The target is a DUF4176 domain-containing protein from Bacillota.

Target sequence: MAKQLLPNGSVVTLKGATKKLMTIGIEVEMEGDEKTYDYIAIPYPEGYIDSETMFLFMQEDIENVSFVGFVDAEMQVFRTALEETDENDAEKESDS

Starting binder: PSLGERVARFLRAQGFNVLEQEFEDEDEEYLALVFQLEDVVAMFVLPEEEVRRIMRESGGNPREFVDRLLEFLAEHDEEFAEALRRR

In silico complex, binder last:
Amino acid sequence: MAKQLLPNGSVVTLKGATKKLMTIGIEVEMEGDEKTYDYIAIPYPEGYIDSETMFLFMQEDIENVSFVGFVDAEMQVFRTALEETDENDAEKESDS
Amino acid sequence: PSLGERVARFLRAQGFNVLEQEFEDEDEEYLALVFQLEDVVAMFVLPEEEVRRIMRESGGNPREFVDRLLEFLAEHDEEFAEALRRR
Repeated sequence: MAKQLLPNGSVVTLKGATKKLMTIGIEVEMEGDEKTYDYIAIPYPEGYIDSETMFLFMQEDIENVSFVGFVDAEMQVFRTALEETDENDAEKESDS
Repeated sequence: PSLGERVARFLRAQGFNVLEQEFEDEDEEYLALVFQLEDVVAMFVLPEEEVRRIMRESGGNPREFVDRLLEFLAEHDEEFAEALRRR
């Protein structure tokens, strides 16, 4: 996997900040934004507040991981489907 | 202790900051490892059978096990491999 994205429900802090965030989505595209972000998160421990209190960031923005979310086979299938390993080798992806 | 706890202990003894989780799927056991290396966060999910094979090849030696495990993981993640070299 080129990017080893954390599962939803992971609790992290970003570089330059101390506020904890809980991830709730990976490889997120916002409407009207051509960028794909690695994560969307909500504040920890508050949880969902409103659409303007959500955080988009990249894997390299993470300073610390306090908790890794729930990992199982279903999460792995989902993450693999989203990671798009084809930028390095399209033939290997088709062999899955 | 569970396999994941043993692996984490070996890794922490060599100075690595790690988190671990184990899960099962259809009679197979898996170990998830999250490494936090300075500016790099890397997550891996391995069949526990593969981890046990590496441990056996290491003769139960913790340092040898960690070296072999890291080599195996680095083959699958160039950013992780580069982060290891920077240590």

All structures and binding outcomes here are computed predictions, not measurements.

## Step 1: Asp25→Met

Binder Asp25, on the first strand, rests against target Ala73. With methionine here, binding is predicted to stay about the same, so the starting design remains the incumbent. Met25 also touches Ala73, suggesting that this contact needs no charge.

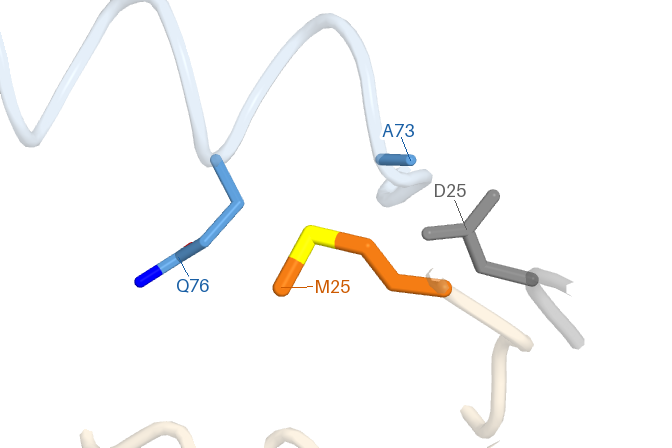
Asp25→Met near target Ala73 and Gln76, with the old side chain gray, the new one orange and target residues blue. These views use one predicted model apiece and draw its polar contacts as dashes; the text counts only contacts that most of the models share.

## Step 2: Asp25→Glu and Gln36→Tyr

Binder Asp25 touches target Ala73, while Gln36, on the binder's second strand, lies against target Val65 and hydrogen-bonds to its backbone. With both mutations, the complex is expected to be less stable, and neither is kept. Neither new side chain can be placed reliably. Tyrosine may fit poorly beside Val65, but its effect is not isolated.

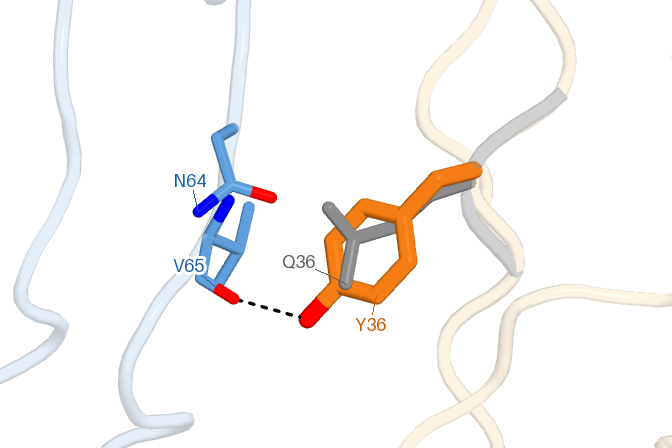
Gln36→Tyr beside target Asn64 and Val65.

## Step 3: Asp39→Gly

Asp39, in a binder loop, grazes target Lys15. If glycine is introduced, the computed verdict is essentially no change, and the incumbent stays. Gly39 hydrogen-bonds through its backbone to Lys15, and binder Val41 reaches target Leu6. Greater loop flexibility may offset these gains.

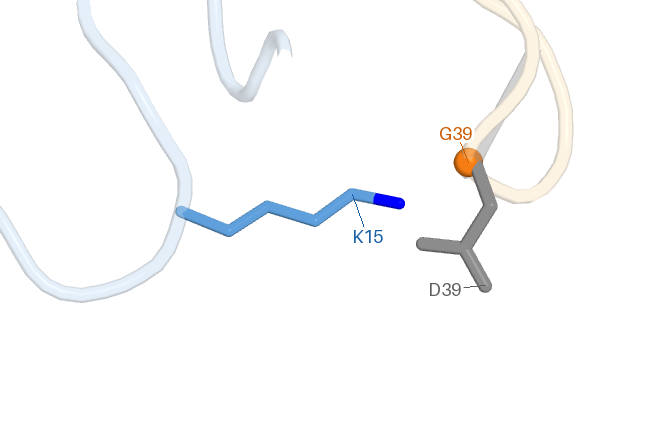
Asp39→Gly near target Lys15.

## Step 4: Gln21→Met

Binder Gln21, on the first strand, hydrogen-bonds to the backbone of target Val68, Gly69 and Val71 and leans on Val71. In the methionine variant, predicted recognition roughly equals the incumbent's, so glutamine stays. Met21 touches only Val68, and binder Ala32 loses target Val71. Nonpolar contact may compensate for the lost hydrogen bonds.

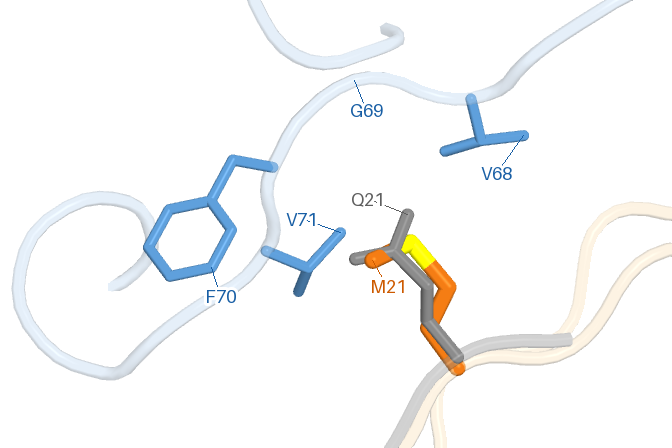
Gln21→Met beside target Val68, Gly69, Phe70 and Val71.

## Step 5: Val34→Met

Binder Val34, on the second strand, sits against target Leu6 and Val68. Introducing methionine leaves modelled affinity about unchanged, and it is not adopted. Met34 meets target Val65 and Val68, while binder Val41 picks up Leu6. This hydrophobic patch seems to accept either nonpolar shape.

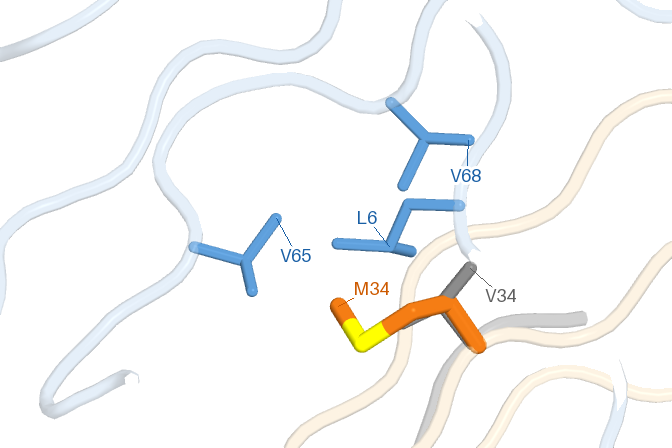
Val34→Met among target Leu6, Val65 and Val68.

## Step 6: Asp77→Ser

Asp77, in a binder loop, has only marginal contact with target Met1. With serine here, binding is predicted to remain much the same, and aspartate stays. Ser77 brushes target Gln4, and binder Val41 gains target Leu6. Position 77 is probably too peripheral in this design to matter.

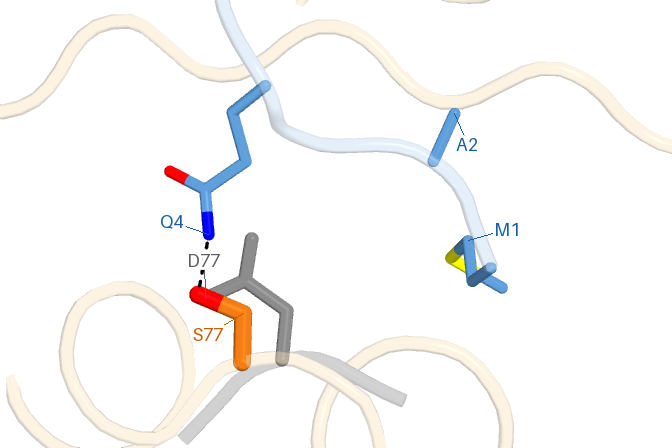
Asp77→Ser near target Met1, Ala2 and Gln4.

## Step 7: Gln36→Asn

Binder Gln36 contacts target Val65 and hydrogen-bonds to its backbone. Assuming the binder acquires asparagine, the modelled complex is more stable, and this becomes the incumbent. Asn36 keeps both interactions and adds target Asn64, while binder Val34 gains Val65. The shorter amide probably allows a closer fit without sacrificing the hydrogen bond.

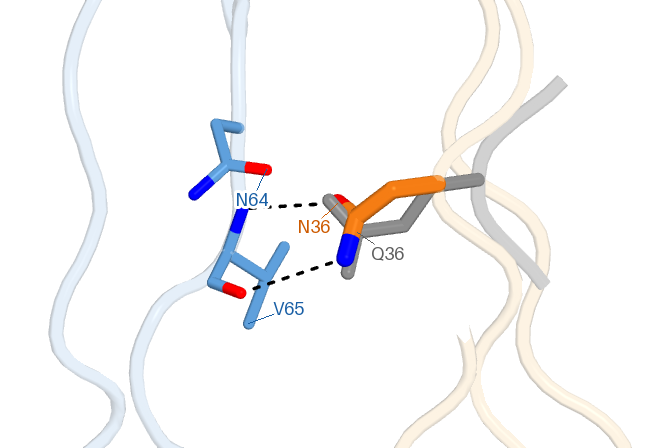
Gln36→Asn beside target Asn64 and Val65.

## Step 8: Val34→Ser

Binder Val34 now touches target Leu6, Val65 and Val68. If serine is introduced, the prediction is impaired binding, so valine stays. The placement of Ser34 is uncertain. Since methionine is tolerated, a small polar group likely covers this hydrophobic patch too poorly.

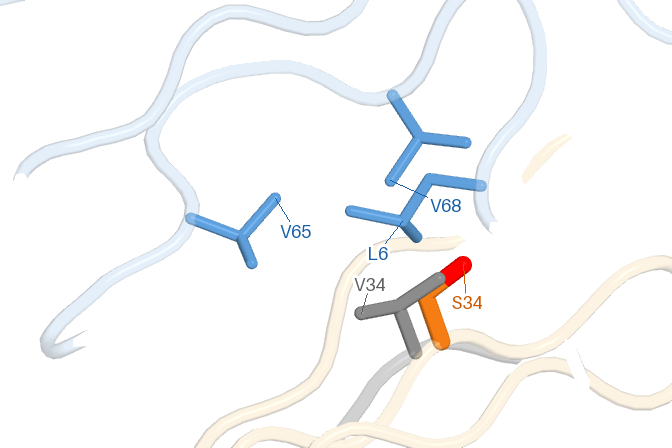
Val34→Ser among target Leu6, Val65 and Val68.

## Step 9: Gln21→Leu and Val41→Ile

Binder Gln21 bonds to the target backbone at Val68, Gly69 and Val71. Val41, on the binder's third strand, touches target Ile62 and Val65, and its backbone hydrogen-bonds to target Gln59. In the double variant, predicted recognition is far poorer than the incumbent's, and both mutations are dropped. No dependable geometry emerges for either. Lost hydrogen bonds alone seem an insufficient explanation, given that Met21 is tolerated, so either new side chain may be a poor fit.

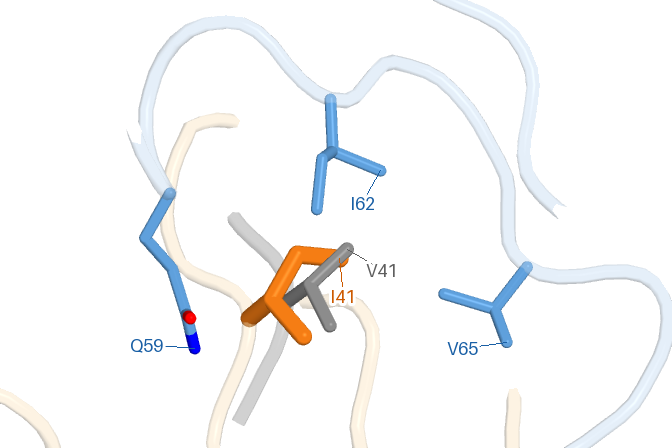
Val41→Ile near target Gln59, Ile62 and Val65.

## Step 10: Gln21→Asn and Met43→Ser

Binder Gln21 holds the same target loop, while Met43, on the binder's third strand, lies against target Leu6, Pro7 and Arg79. Introducing both mutations sharply decreases computed affinity, and the incumbent stands. The new contacts cannot be assigned with confidence. Serine may leave a hydrophobic gap and asparagine may fall short of the loop, but their effects cannot be separated.

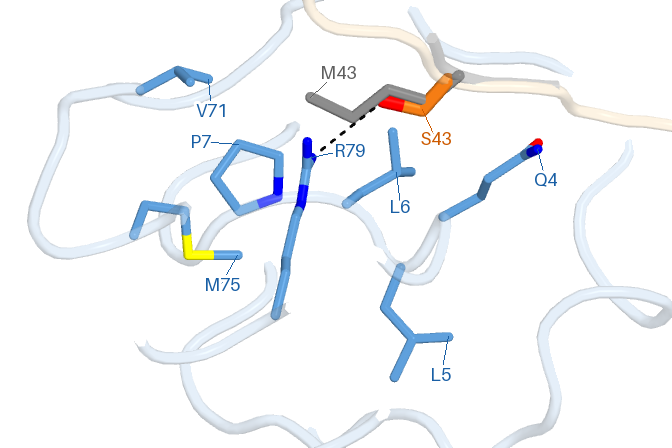
Met43→Ser with surrounding target residues, including Leu6, Pro7 and Arg79.

## Step 11: Leu19→Ile

Binder Leu19, on the first strand, nestles against target Val65, Phe67 and Val68. With isoleucine here, binding is predicted to weaken, so leucine stays. Ile19 touches the same residues, leaving the loss unexplained by contacts. Branching nearer the backbone may fit less well.

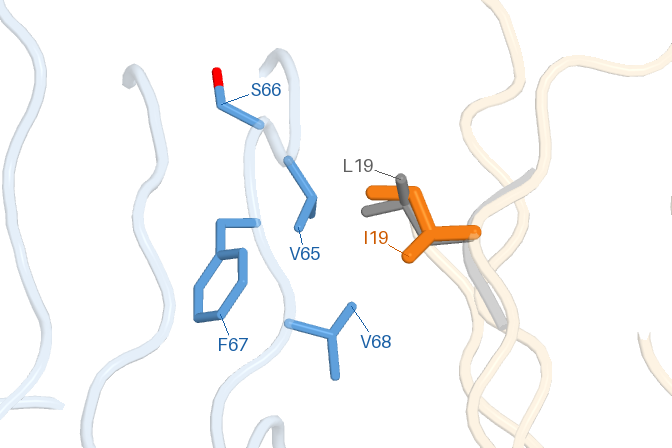
Leu19→Ile beside target Val65, Ser66, Phe67 and Val68.

## Step 12: Val40→Tyr and Leu73→Ile

Binder Val40, on the third strand, and Leu73, on the third helix, have no persistent contact with the target. With both mutations, the complex is predicted to be far more stable, and the pair enters the incumbent.

Tyr40 hydrogen-bonds to target Lys3, Ile73 touches target Met1, and binder Met43 pairs backbone to backbone with target Gln4. Binder Gln21 gains target Phe70 but loses its bond to Val68. Contact with target Gln76 passes from binder Val45 to Phe23, and binder Val41 loses target Val65. Securing the target's N-terminal segment probably drives the gain, though neither mutation can be credited alone.

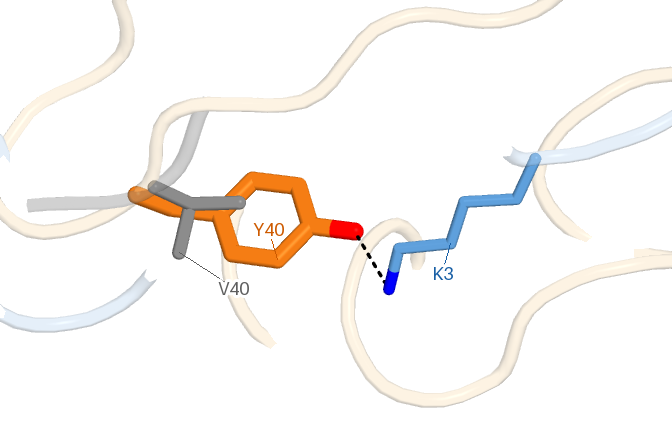
Val40→Tyr near target Lys3.

## Step 13: Phe44→Tyr

Binder Phe44, on the third strand, lies against target Met1 and Lys3. If tyrosine is introduced, the computed verdict is improvement, and the mutation is carried forward. Tyr44 has the same partners, so the contacts do not explain the gain. Its hydroxyl may suit the partly polar surroundings of the lysine.

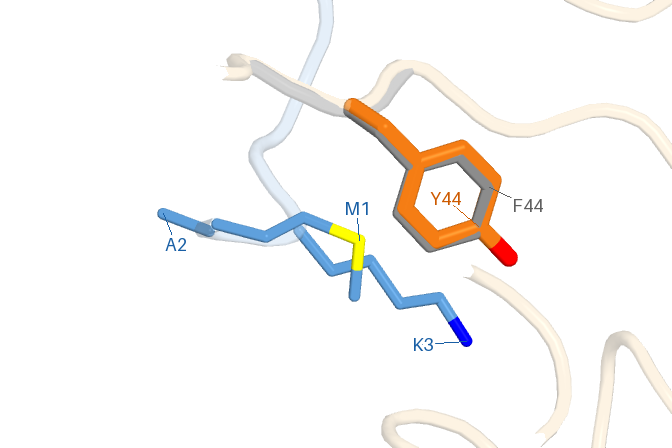
Phe44→Tyr beside target Met1, Ala2 and Lys3.

## Step 14: Asn36→Met

Binder Asn36 touches target Asn64 and Val65 and hydrogen-bonds to the Val65 backbone. In the methionine variant, modelled recognition is far poorer than the incumbent's, so asparagine stays. Met36 keeps both neighbours but loses the bond, probably leaving a polar backbone group covered without a partner.

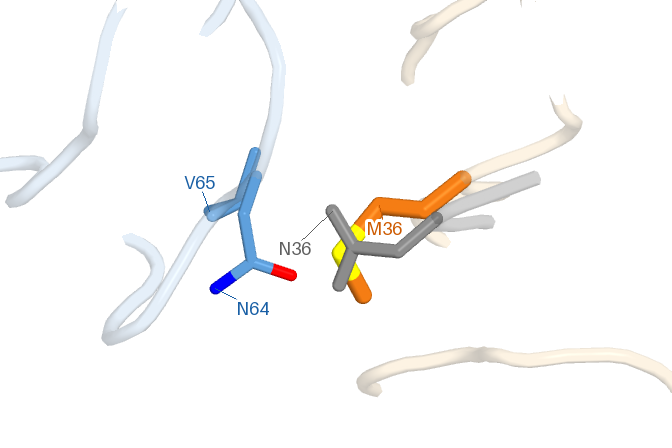
Asn36→Met beside target Asn64 and Val65.

## Step 15: Val45→Leu

Binder Val45, on the third strand, pairs its backbone with that of target Ala2 and touches target Gln4. Introducing leucine leaves predicted affinity about unchanged, and valine is retained. Leu45 preserves both interactions, so the extra carbon appears to add little.

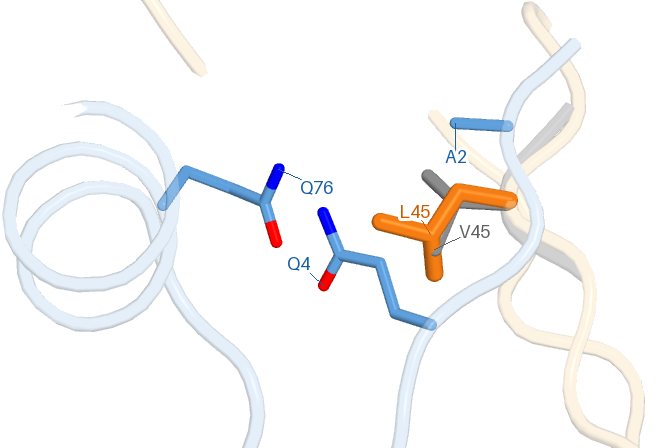
Val45→Leu near target Ala2, Gln4 and Gln76.

## Step 16: Val45→Ala

Binder Val45 again starts with its backbone bond to target Ala2 and its contact with Gln4. With alanine here, binding is expected to stay about the same, and the incumbent holds. Ala45 keeps the bond, but both it and binder Met43 stop packing against Gln4. Binder Asp25 gains target Gln76, and binder Asn36 hydrogen-bonds to target Asn64. Position 45 seems to contribute mainly through its backbone.

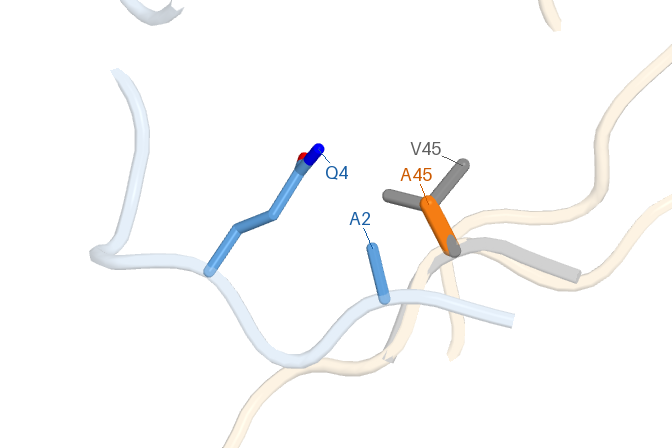
Val45→Ala near target Ala2 and Gln4.

## Step 17: Leu19→Val and Tyr44→Trp

Binder Leu19 now touches target Val65 and Phe67, and binder Tyr44 touches target Met1 and Lys3. Assuming both mutations, the modelled complex is far less stable, and neither is kept.

Val19 trades Val65 for target Val68, and Trp44 adds target Ala2. Binder Asn17, Ala42 and Pro47 also gain contacts. However, target Lys3 loses its hydrogen bond with binder Tyr40 and its packing with binder Asp77, and binder Val34 loses target Leu6. The larger ring may displace Lys3, or valine may share isoleucine's apparent drawback at position 19.

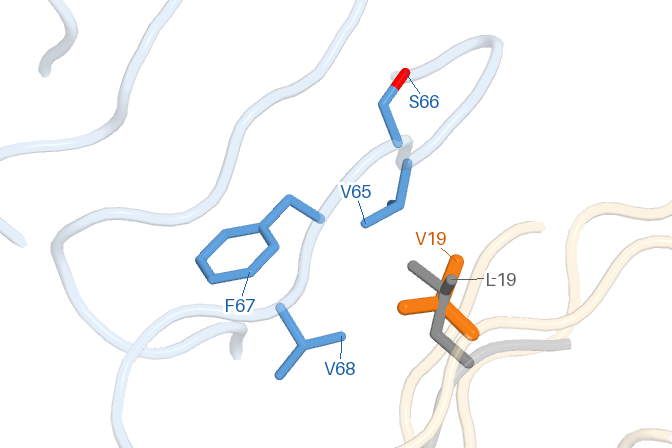
Leu19→Val beside target Val65, Ser66, Phe67 and Val68.

## Step 18: Ala42→Thr

Binder Ala42, on the third strand, only skims target Lys3 and Gln59. If threonine is introduced, the prediction is severe impairment, so alanine stays. Thr42 grazes target Gln4, and binder Val45 gains target Gln76. Binder Tyr40 loses its bond to Lys3, and binder Met43 no longer rests on target Gln4 or Leu6. The branched side chain probably disturbs its neighbours' fit.

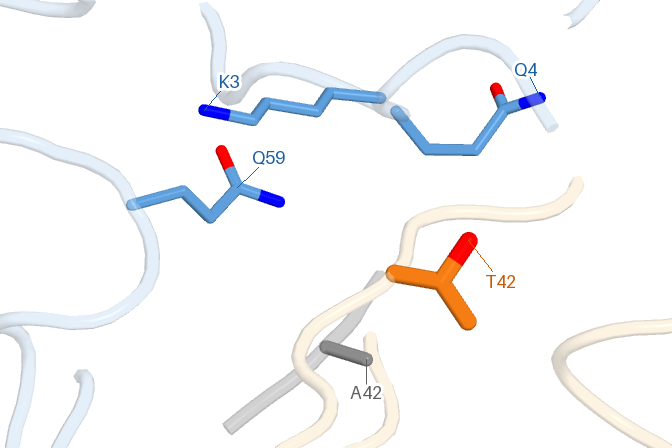
Ala42→Thr near target Lys3, Gln4 and Gln59.

## Step 19: Met43→Phe

Binder Met43 pairs with the backbone of target Gln4 and touches Gln4, Leu6 and Pro7. In the phenylalanine variant, predicted recognition is far poorer than the incumbent's, and methionine stays.

Phe43 additionally reaches target Val68, Val71 and Met75, and binder Val41 regains target Val65. Yet the backbone bonds to target Gln4 and Ala2 disappear, as does packing of binder Val34 with target Leu6 and binder Asp77 with target Lys3. The rigid ring likely pries the paired strands apart.

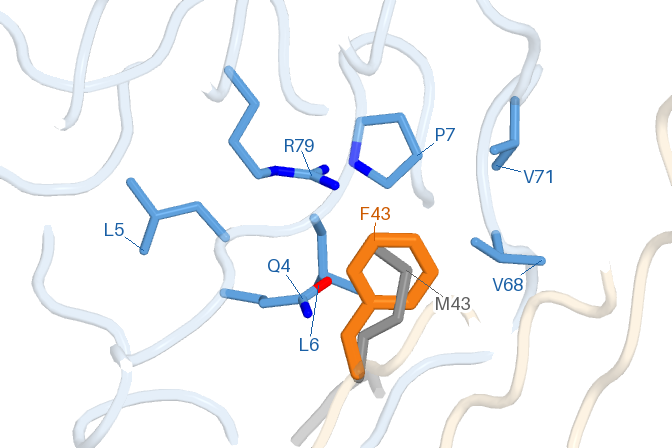
Met43→Phe with surrounding target residues, including Gln4, Leu6, Pro7, Val68 and Val71.

## The resulting design

The best design carries Gln36→Asn, Val40→Tyr, Phe44→Tyr and Leu73→Ile. It is predicted to bind far better than the starting design, with a confidently modelled interface.

Final binder: PSLGERVARFLRAQGFNVLEQEFEDEDEEYLALVFNLEDYVAMYVLPEEEVRRIMRESGGNPREFVDRLLEFIAEHDEEFAEALRRR

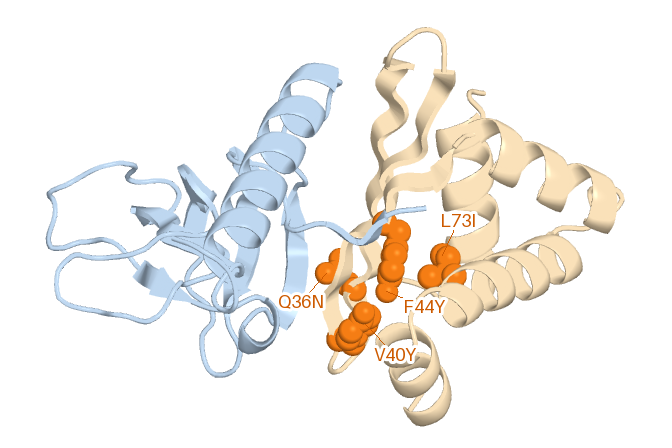
The final complex, with the target pale blue, the binder pale orange and side chains that differ from the start as orange spheres.

## What this target wants

The predictions favor a binder strand that pairs with the target's N-terminal strand, joining the backbones of binder positions 43 and 45 to target Gln4 and Ala2. Flexible methionine suits position 43, small alanine 42 and tyrosine 44, while 45 accepts alanine, valine or leucine. Binder Tyr40 hydrogen-bonds to target Lys3, which also forms salt bridges with binder Asp77 and Glu79. Binder Tyr44, Leu46, Phe72, Ile73 and His76 surround target Met1. Tyr40 and Ile73 are supported only as a pair.

Across target Leu6 and the stretch from Ile62 to Val71, the predictions favor nonpolar cover from binder Leu19, Phe23, Ala32, Val34 and Val41, with a short amide at position 36 bonding to the target Val65 backbone. Binder Gln21 also bonds to the target backbone, though methionine is tolerated there in the starting design.

They disfavor extra bulk at binder position 42, phenylalanine at 43, methionine at 36, serine at 34 and isoleucine at 19. Added contacts appear not to pay when they cost the strand pairing or the hold on target Lys3.